# An antibody Fv against a DUF7683 domain-containing protein

The target, a DUF7683 domain-containing protein: MKYIIEVFEKESELVVFEVNLPEGSDSQLAQIMGWSVPQRGDEGYDLTTSQAAAIEALAGKQFYDSNHVFQLTCNVD

The starting antibody Fv: VH: EVQLQQPGPVLVKPGPSVKISCKASGFTFNSKQMHWVKQSHGKSLEWIGLVNLKNGKTYYNQQFKGKATLTVDTSSSTAYMDLNSLTSEDSAVYYCTRYRSSENTFDVWGTGTTVTVSS VL: QIVLTQSPALMAASPGEKVTITCSVSSSIRGWLMHWYQQKSETSPKPWIYGASNLASGVPVRFSGSGSGTSYSLTISSMEAEDAATYYCQQGYDLPFTFGGGTKLEIK

Co-folded model of the target and the binder:
């Protein structure tokens, strides 16, 4: 499963940049997102501020701000 | 192997429009966006906008709204930029460029099309 | 929009000299969204440094990049004739994407 944070400009809803999460992040993301079932690979989740902060630690990158919209996407590899 | 081929130099008069092609080869359309950049003679690069290669949705730099129109033909792997109402300020080199999501960079640049709007 | 200011606009260096080019940003950005491109005369720009400090494929190790927030730099540890080019910084943090004015680097 490939996990990507898509970052959108609020007005256009266009992806400005992406954050690729490490391989094998399934269990950490399940804990952060509160998932009780495996992901199918077509999901998209809007992130809360606390979820984004936890994912920044997982990704090793700071990406969050109040000027963008953040969505976690699950993609089949 | 990845290439973005653009037409060679174009000399045009003020007023009409020009359509610049950007033909992709050596990759599948797995990138989500094609971007366009203007380079005025000896000057900085200006981002024009982008087109989503899957669905054709566009976003334009405000400075180029109404000036540029971006389209894509997925069957021929070709993106297009139409510049209308040409003036001498439109004289520049125009590039298409592929956005690579893994690095968030413009990794492949087109060959460039020099547009000269004669006085 | 985010303005990038490069310094110097033009410089020359002898073979073996250390070269430093700077890019100042009008507001703080994420450094991993600051990029550098090399452009030689009559050619298209090439990715050179991405995410402030990562060398693009095929870039010689004499090149390095650094910086954070509003201040970024590209350094050549020892100038070579083939390094003569114009270098542009670019931010990918906010739309519209913007570029610096360029630094033309010449060989003495």
């Amino acid at each position: 499963m490939k996990y990507i944070i898509e970052v959108f400009e609020k007005e256009s809803e266009l992806v400005v940049f992406e954050v690729n999460l490490p391989e094998g992040s399934d269990s950490q993301l399940a804990q952060i997102m509160g998932w009780s079932v495996p992901q199918r690979g077509d999901e998209g989740y809007d992130l809360t501020t606390s979820q984004a902060a936890a994912i920044e630690a997982l990704a090793g990158k700071q990406f969050y701000d109040s000027n963008h919209v953040f969505q976690l996407t699950c993609n089949v590899d | 192997e990845v290439q973005l081929q653009q037409p060679g130099p174009v000399l045009v008069k003020p007023g009409p429009s020009v359509k610049i092609s950007c033909k992709a080869s050596g990759f599948t359309f797995n990138s989500k966006q094609m971007h366009w950049v203007k380079q005025s003679h000896g000057k900085s690069l200006e981002w024009i906008g982008l087109v989503n290669l899957k669905n054709g949705k566009t976003y334009y730099n405000q400075q180029f709204k109404g000036k540029a129109t971006l389209t894509v033909d997925t069957s021929s792997s070709t993106a297009y930029m139409d510049l209308n109402s040409l003036t001498s300020e439109d004289s520049a080199v125009y590039y298409c460029t592929r956005y690579r999501s893994s690095e968030n960079t413009f990794d492949v640049w087109g060959t460039g099309t020099t547009v000269t709007v004669s006085s | 929009q985010i303005v990038l200011t490069q310094s110097p606009a033009l410089m020359a260096a002898s073979p073996g000299e250390k070269v430093t080019i700077t890019c100042s940003v009008s507001s703080s950005i994420r450094g991993w969204l600051m990029h550098w491109y090399q452009q030689k005369s009559e050619t298209s720009p090439k990715p050179w440094i991405y995410g402030a400090s990562n060398l693009a494929s095929g870039v010689p190790v004499r090149f390095s990049g650094s910086g954070s927030g509003t201040s970024y730099s590209l350094t050549i540890s020892s100038m070579e004739a083939e390094d003569a080019a114009t270098y542009y910084c670019q931010q990918g943090y906010d739309l519209p994407f913007t570029f610096g004015g360029g630094t033309k680097l010449e060989i003495k």

The site comprises a target strand running from Val16 to Asn20, the loop before it, nearby Glu6, and a second loop spanning Lys61 to His68. The heavy chain lies mainly along the first loop and the strand, while the light chain reaches from the strand to the second loop.

Antibody residues are labelled heavy or light and numbered sequentially along each chain; unlabelled residues belong to the target. Every structure here is a computer model, and every binding outcome a prediction drawn from it. Each step changes the incumbent, the best design so far, and is compared with it.

## CDR-H2 and the light-chain contacts around Phe17

Step 1. With heavy Y59A and heavy S102D in place, predicted binding rises. Heavy Tyr59 hydrogen-bonds to Glu9 and lies against Ser12 and Leu14, whereas alanine keeps only Leu14. Heavy position 102 just grazes Asn20 before and after. These contacts do not explain the gain, but both changes carry forward.

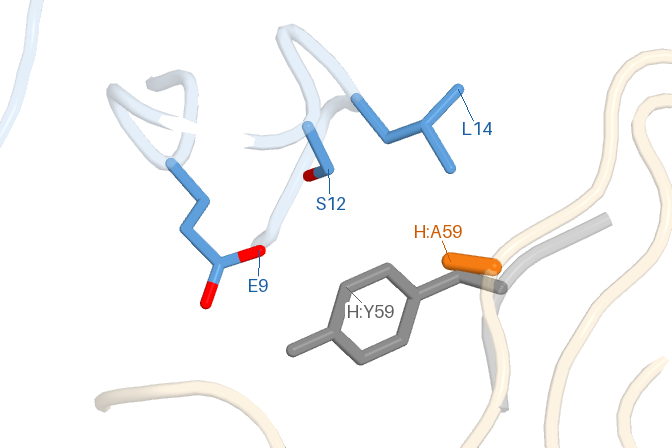
Heavy Y59A beside Glu9, Ser12 and Leu14, with the old side chain gray, the new one orange and target residues blue. The close-ups each come from a single predicted structure, whose polar contacts are dashed; only those that persist from model to model count as bonds in the text.

Step 2. The binder is changed by heavy L50R and light L33T, and a large impairment of binding is predicted. Heavy Leu50 only brushes Leu14 and Val15; arginine adds a hydrogen bond to the Val15 backbone. However, light Thr33 loses leucine's contact with Phe17. In CDR-H3, heavy Asn104 also stops packing against that ring, and heavy Tyr99 loses its bond to the Val16 backbone. The new bond apparently cannot offset these losses, and neither change is kept.

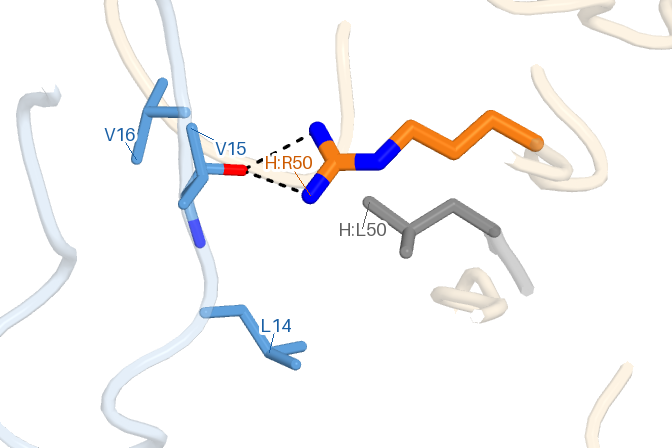
Heavy L50R with Leu14, Val15 and Val16.

Step 3. Our model estimates that light W32Q with light G92I greatly diminishes binding. Light Trp32 nestles against Phe17, Val19, Lys61 and Phe63 and hydrogen-bonds to the Gln62 backbone. Glutamine makes no lasting contact, while light position 92 remains at the margin of Val16 and Phe17. Removing a broad ring from a largely nonpolar patch is the likely cost. The incumbent stays.

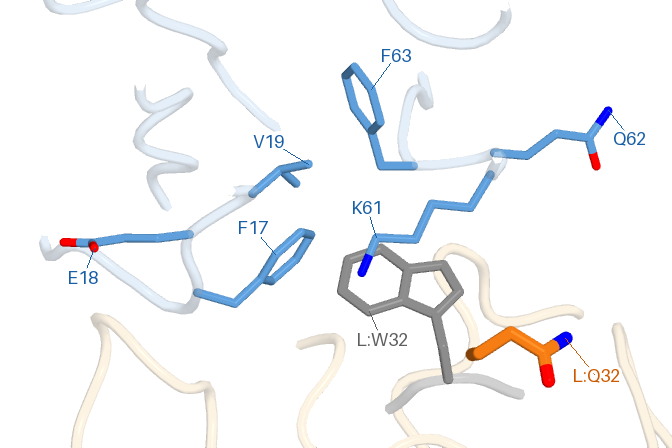
Light W32Q with Phe17, Val19 and Lys61 to Phe63.

Step 4. With heavy L50P and light L33I in place, the target is predicted to be engaged worse than by the incumbent. Light Ile33 preserves the Phe17 contact, but heavy Pro50 loses leucine's faint touch on Leu14 and Val15. Proline may also strain the CDR-H2 backbone, though the contacts leave the cause open. Both changes are dropped.

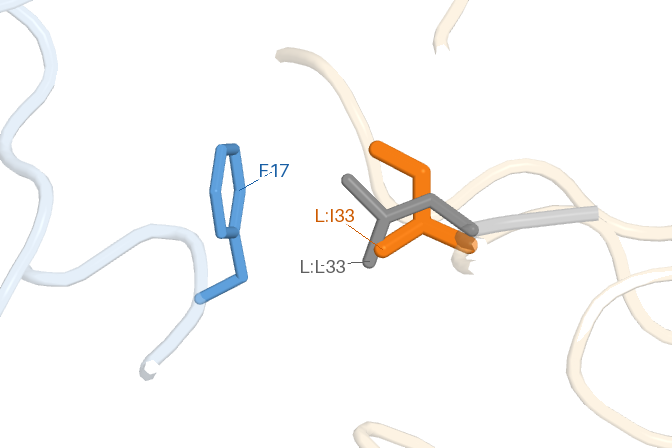
Light L33I beside Phe17.

## CDR-L1 and the Lys61–His68 loop

Step 5. With light R30T and light F97R in place, predicted binding stays about level. Light Arg30 rests against Gln62 and bonds to the Tyr64 backbone; threonine bonds to the Gln62 backbone instead. Light Arg97 retains phenylalanine's packing with Val16 and adds a bond to its backbone. Meanwhile, light Trp32 loses Phe63 and light Tyr93 loses its backbone bond to His68. Gains and losses seem to cancel, and the incumbent stands.

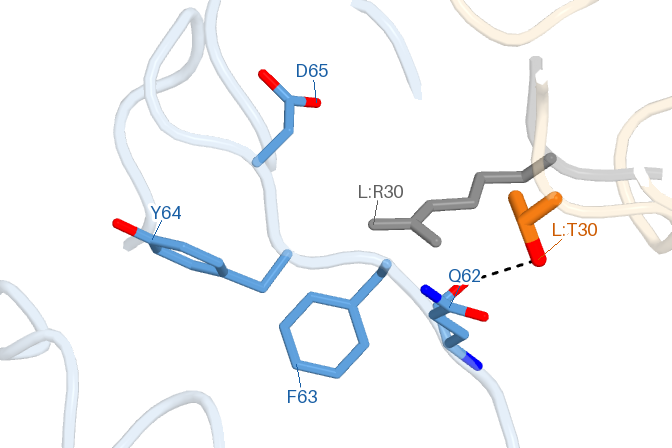
Light R30T with Gln62, Phe63, Tyr64 and Asp65.

Step 6. Heavy A59Y and light W32Y come next, and the predicted result is enhanced binding. The restored heavy Tyr59 meets Glu9, where alanine met Leu14. Light Tyr32 keeps tryptophan's contacts with Phe17, Val19, Lys61 and the Gln62 backbone, and light Arg30 takes over Phe63. A smaller aromatic ring appears sufficient here, though the gain cannot be assigned to either change. Both carry forward.

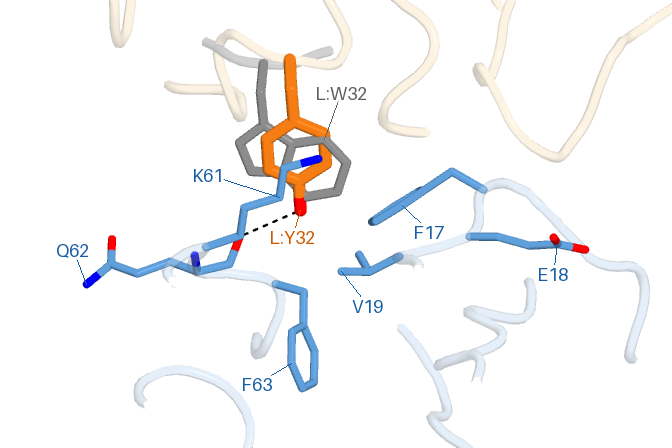
Light W32Y with Phe17, Val19 and Lys61 to Phe63.

Step 7. The model estimates that light R30Y with light G92A boosts binding. Light Tyr30 gives up arginine's bond to the Tyr64 backbone but keeps Gln62 and Phe63, reaches Phe17 and hydrogen-bonds to Asp65. Light Ala92 remains marginal, and light Tyr93 gains a bond to Asn67. Tyrosine plausibly suits light position 30 because it offers a ring to the phenylalanines and a hydroxyl to the carboxylate. This becomes the incumbent.

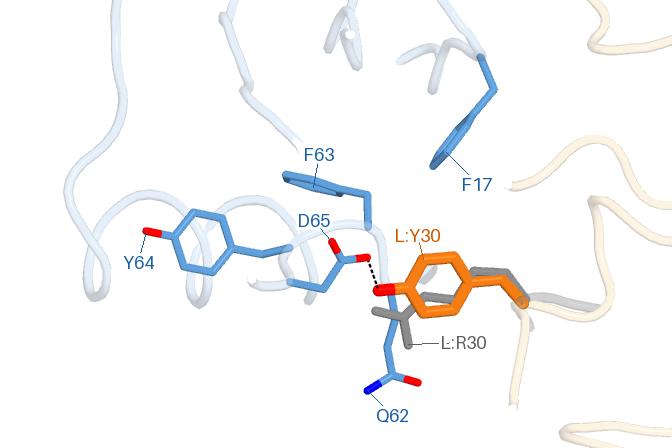
Light R30Y with Phe17, Gln62, Phe63, Tyr64 and Asp65.

## CDR-H2 and the Glu13–Val15 stretch

Step 8. With heavy N52S, N55Q and Y99F and light D94S in place, the target is predicted to be engaged better than by the incumbent. Heavy Asn52 and Asn55 have no lasting contacts. Heavy Ser52 now grazes Leu14, while heavy Gln55 bonds to the backbone of Glu13 and Val15 and lies along Leu14 and Val15. Glutamine's extra methylene probably brings its amide within reach.

Heavy Phe99 forfeits tyrosine's bond to the Val16 backbone, and light Ser94 loses aspartate's slight contact with His68. Elsewhere, heavy Lys54 gains a salt bridge to Glu6 and light Leu95 reaches Leu14. No change can be credited alone, and all four are kept.

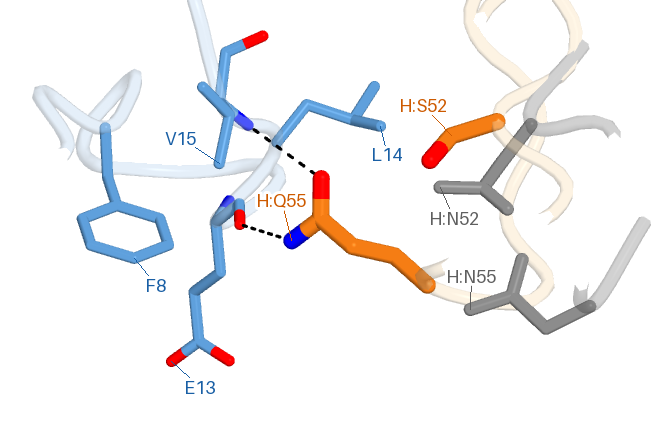
Heavy N55Q and N52S with Phe8, Glu13, Leu14 and Val15, the old binder laid onto the new pose.

## The light-chain loops around Asp65

Step 9. With heavy Y59V and light Y93R in place, predicted binding falls sharply. Light Tyr93, in CDR-L3, lies against Phe17 and His68 and hydrogen-bonds to Asp65, Asn67 and, through the backbone, His68. Arginine engages only Asp65, forming a salt bridge. Heavy Val59 keeps Leu14 but loses Ser12, and the CDR-H2 bonds to Glu6 and Glu13 disappear. A charge pair seems a poor substitute for the ring's broad fit. The incumbent stays.

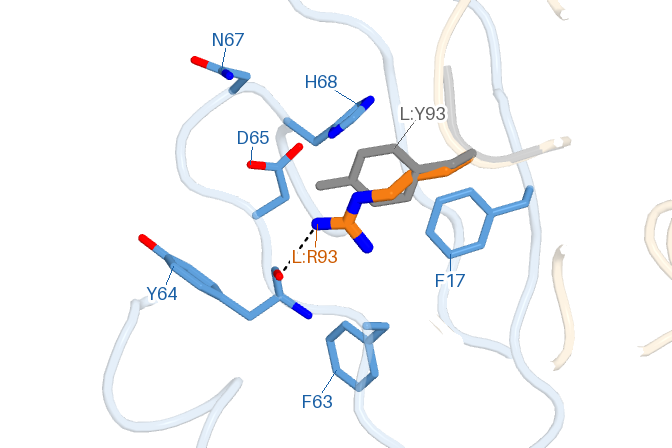
Light Y93R with Phe17, Asp65, Asn67 and His68.

Step 10. The binder is changed by heavy K54R and light Y93L, and impaired binding is predicted. Heavy Arg54 preserves the Glu6 salt bridge. Light Leu93 keeps Phe17 and the backbone bond to His68, but has no hydroxyl for Asp65 or Asn67. Light Tyr30 also loses Phe17 and Asp65, bonding to the Tyr64 backbone instead, which suggests that these tyrosines support each other. Neither change is kept.

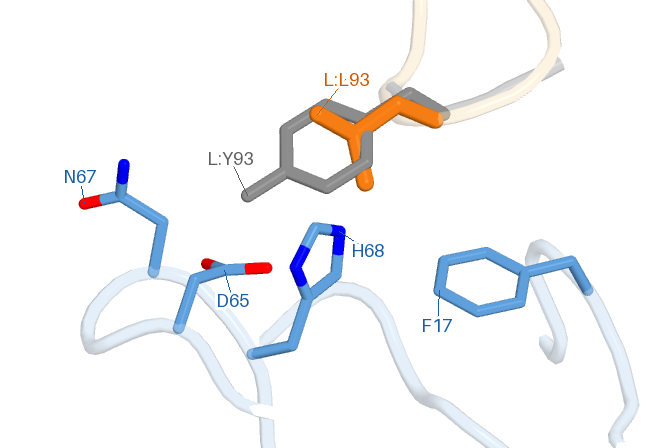
Light Y93L with Phe17, Asp65, Asn67 and His68.

Step 11. Our model estimates that light Y30P with light A56V greatly diminishes binding. Light position 56, in CDR-L2, is out of contact either way. Light Pro30 loses all of tyrosine's contacts; light Tyr32 also loses its Gln62 bond, and light Tyr93 its Asn67 bond. Proline probably both removes a contact surface and reshapes CDR-L1. The pair is discarded.

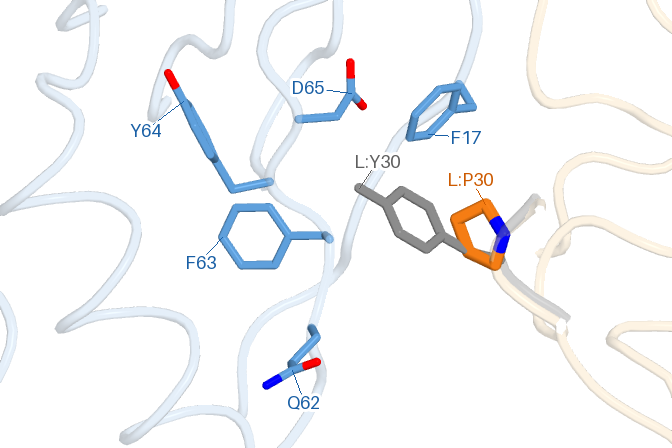
Light Y30P with Phe17, Gln62, Phe63, Tyr64 and Asp65.

Step 12. With heavy Q55Y and light Y93H in place, modelled engagement is far worse than the incumbent's. Heavy Tyr55 makes none of glutamine's contacts along Glu13 to Val15. Light His93 still bonds to Asp65 but loses Phe17, Asn67 and His68, and light Tyr30 again releases Phe17 and Asp65. Both sides of the interface lose contacts, so either change may be responsible. The incumbent stands.

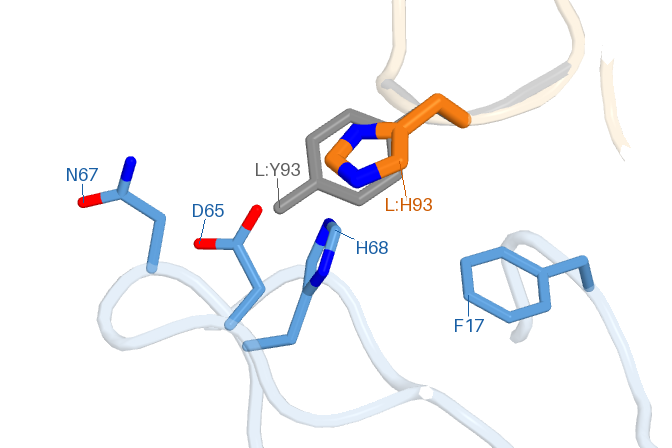
Light Y93H with Phe17, Asp65, Asn67 and His68.

Step 13. With light Y93L and light S94V in place, predicted binding falls. Light Leu93 holds only Phe17 this time, while light Val94, like serine, merely skims Val16. Light Tyr30 shifts as in step 10, and light Leu95 loses Leu14. A similar decline with a different partner change points toward the missing light Tyr93. Both changes are dropped.

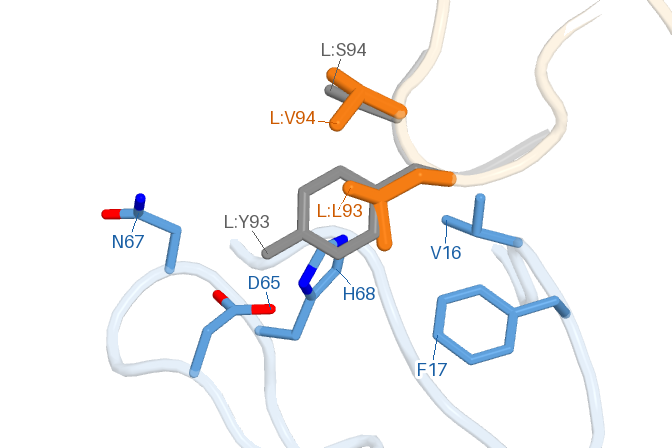
Light Y93L and S94V with Val16, Phe17, Asp65, Asn67 and His68.

## The Phe17 and Phe63 patch

Step 14. Light Y30Q and light Y32H are introduced, and a large impairment of binding is predicted. The model cannot place this variant reliably, so its contacts are unknown. Both changes replace rings that cover Phe17 with more polar side chains, a plausible cause. The incumbent stays.

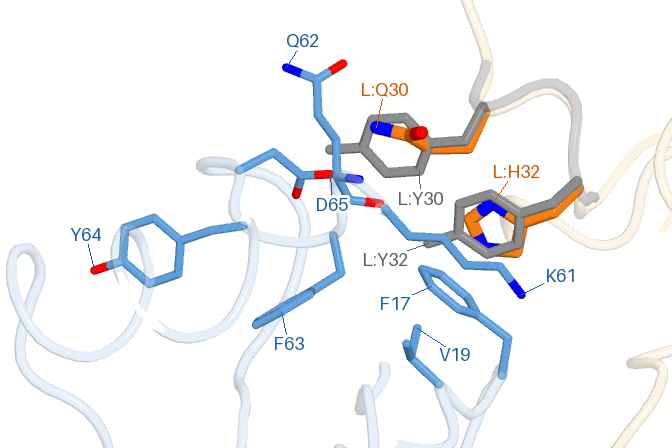
Light Y30Q and Y32H with Phe17, Val19 and Lys61 to Asp65, the variant laid onto the earlier design's pose.

Step 15. The model estimates that heavy S52I and Q55L with light Y30V and L33W greatly diminish binding. No trustworthy complex emerges. Heavy Leu55 lacks the amide that bonds to the target backbone, light Val30 lacks the ring and hydroxyl, and heavy Ile52 and light Trp33 add bulk near Leu14 and Phe17, respectively. Any of these could contribute, and none is kept.

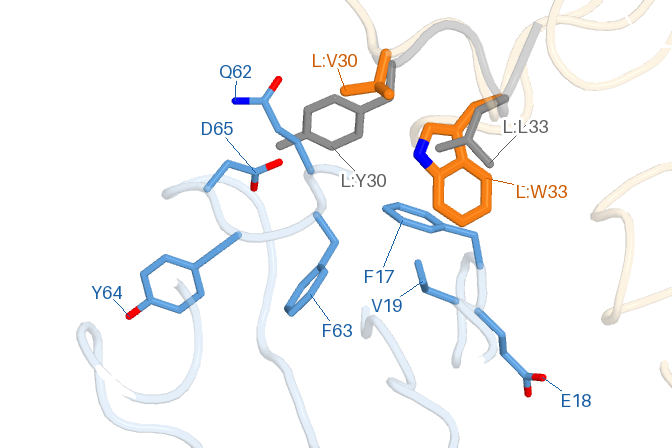
Light Y30V and L33W with Phe17 to Val19 and Gln62 to Asp65, the variant laid onto the earlier design's pose.

Step 16. With light Y30N and light Y32W in place, the target is predicted to be engaged worse than by the incumbent. Light Trp32 makes all of tyrosine's contacts and adds Phe63. Light Asn30, however, loses Phe17 and Asp65 and only brushes Gln62 and Phe63. The shorter side chain is the likelier cause, and the incumbent stands.

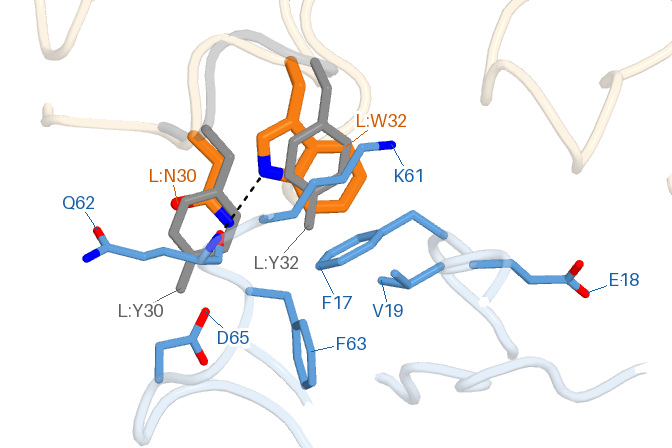
Light Y32W and Y30N with Phe17, Val19, Lys61 to Phe63 and Asp65.

Step 17. With light Y32I and light A92V in place, predicted binding falls steeply. The variant's placement is too uncertain to read contacts from. Isoleucine is nonpolar but lacks the flat ring and hydroxyl of light Tyr32, and light Val92 might crowd Val16 and Phe17. Neither change is kept.

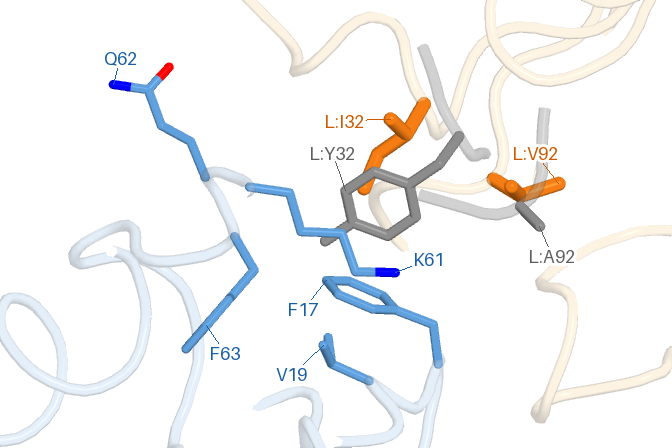
Light Y32I and A92V with Phe17, Val19 and Lys61 to Phe63, the variant laid beside these target residues.

## The whole interface

The best design overall comes from step 8: VH: EVQLQQPGPVLVKPGPSVKISCKASGFTFNSKQMHWVKQSHGKSLEWIGLVSLKQGKTYYNQQFKGKATLTVDTSSSTAYMDLNSLTSEDSAVYYCTRFRSDENTFDVWGTGTTVTVSS VL: QIVLTQSPALMAASPGEKVTITCSVSSSIYGYLMHWYQQKSETSPKPWIYGASNLASGVPVRFSGSGSGTSYSLTISSMEAEDAATYYCQQAYSLPFTFGGGTKLEIK

It differs from the start by heavy N52S, N55Q, Y99F and S102D and light R30Y, W32Y, G92A and D94S. It is predicted to bind far better, with a confidently modelled interface.

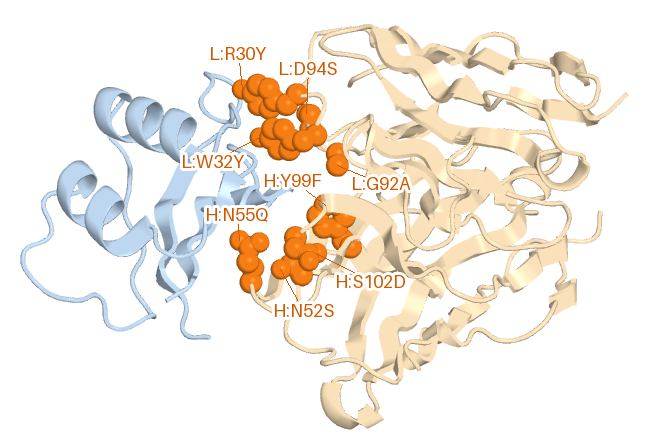
The final complex, with the target pale blue, the binder pale orange and side chains that differ from the start as orange spheres.

The predictions favor aromatic side chains around Phe17. Light Tyr30 and Tyr93 pair ring packing with hydrogen bonds to Asp65, and light Tyr93 also reaches Asn67 and His68. Light position 32 suits tyrosine or tryptophan, spanning Phe17, Val19 and Lys61 while bonding to the Gln62 backbone. Light Leu33 adds nonpolar contact with Phe17, and light Leu95 and Phe97 cover Val16.

On the heavy side, the favored design has Gln55 bonding to the backbone of Glu13 and Val15, a positive charge at position 54 for Glu6, and Leu50 against Leu14. Heavy Gln33, Ser101 and Asn104 supply further hydrogen bonds to Val15 and Glu18. Heavy position 59 appears more tolerant, with both alanine and tyrosine occurring in improved designs.

Because changes always come in groups, the warnings are inferences. The predictions discourage giving up the rings at light positions 30 and 32, replacing light Tyr93 even with a charged partner for Asp65, putting proline at heavy 50 or light 30, and growing light position 92 beyond alanine.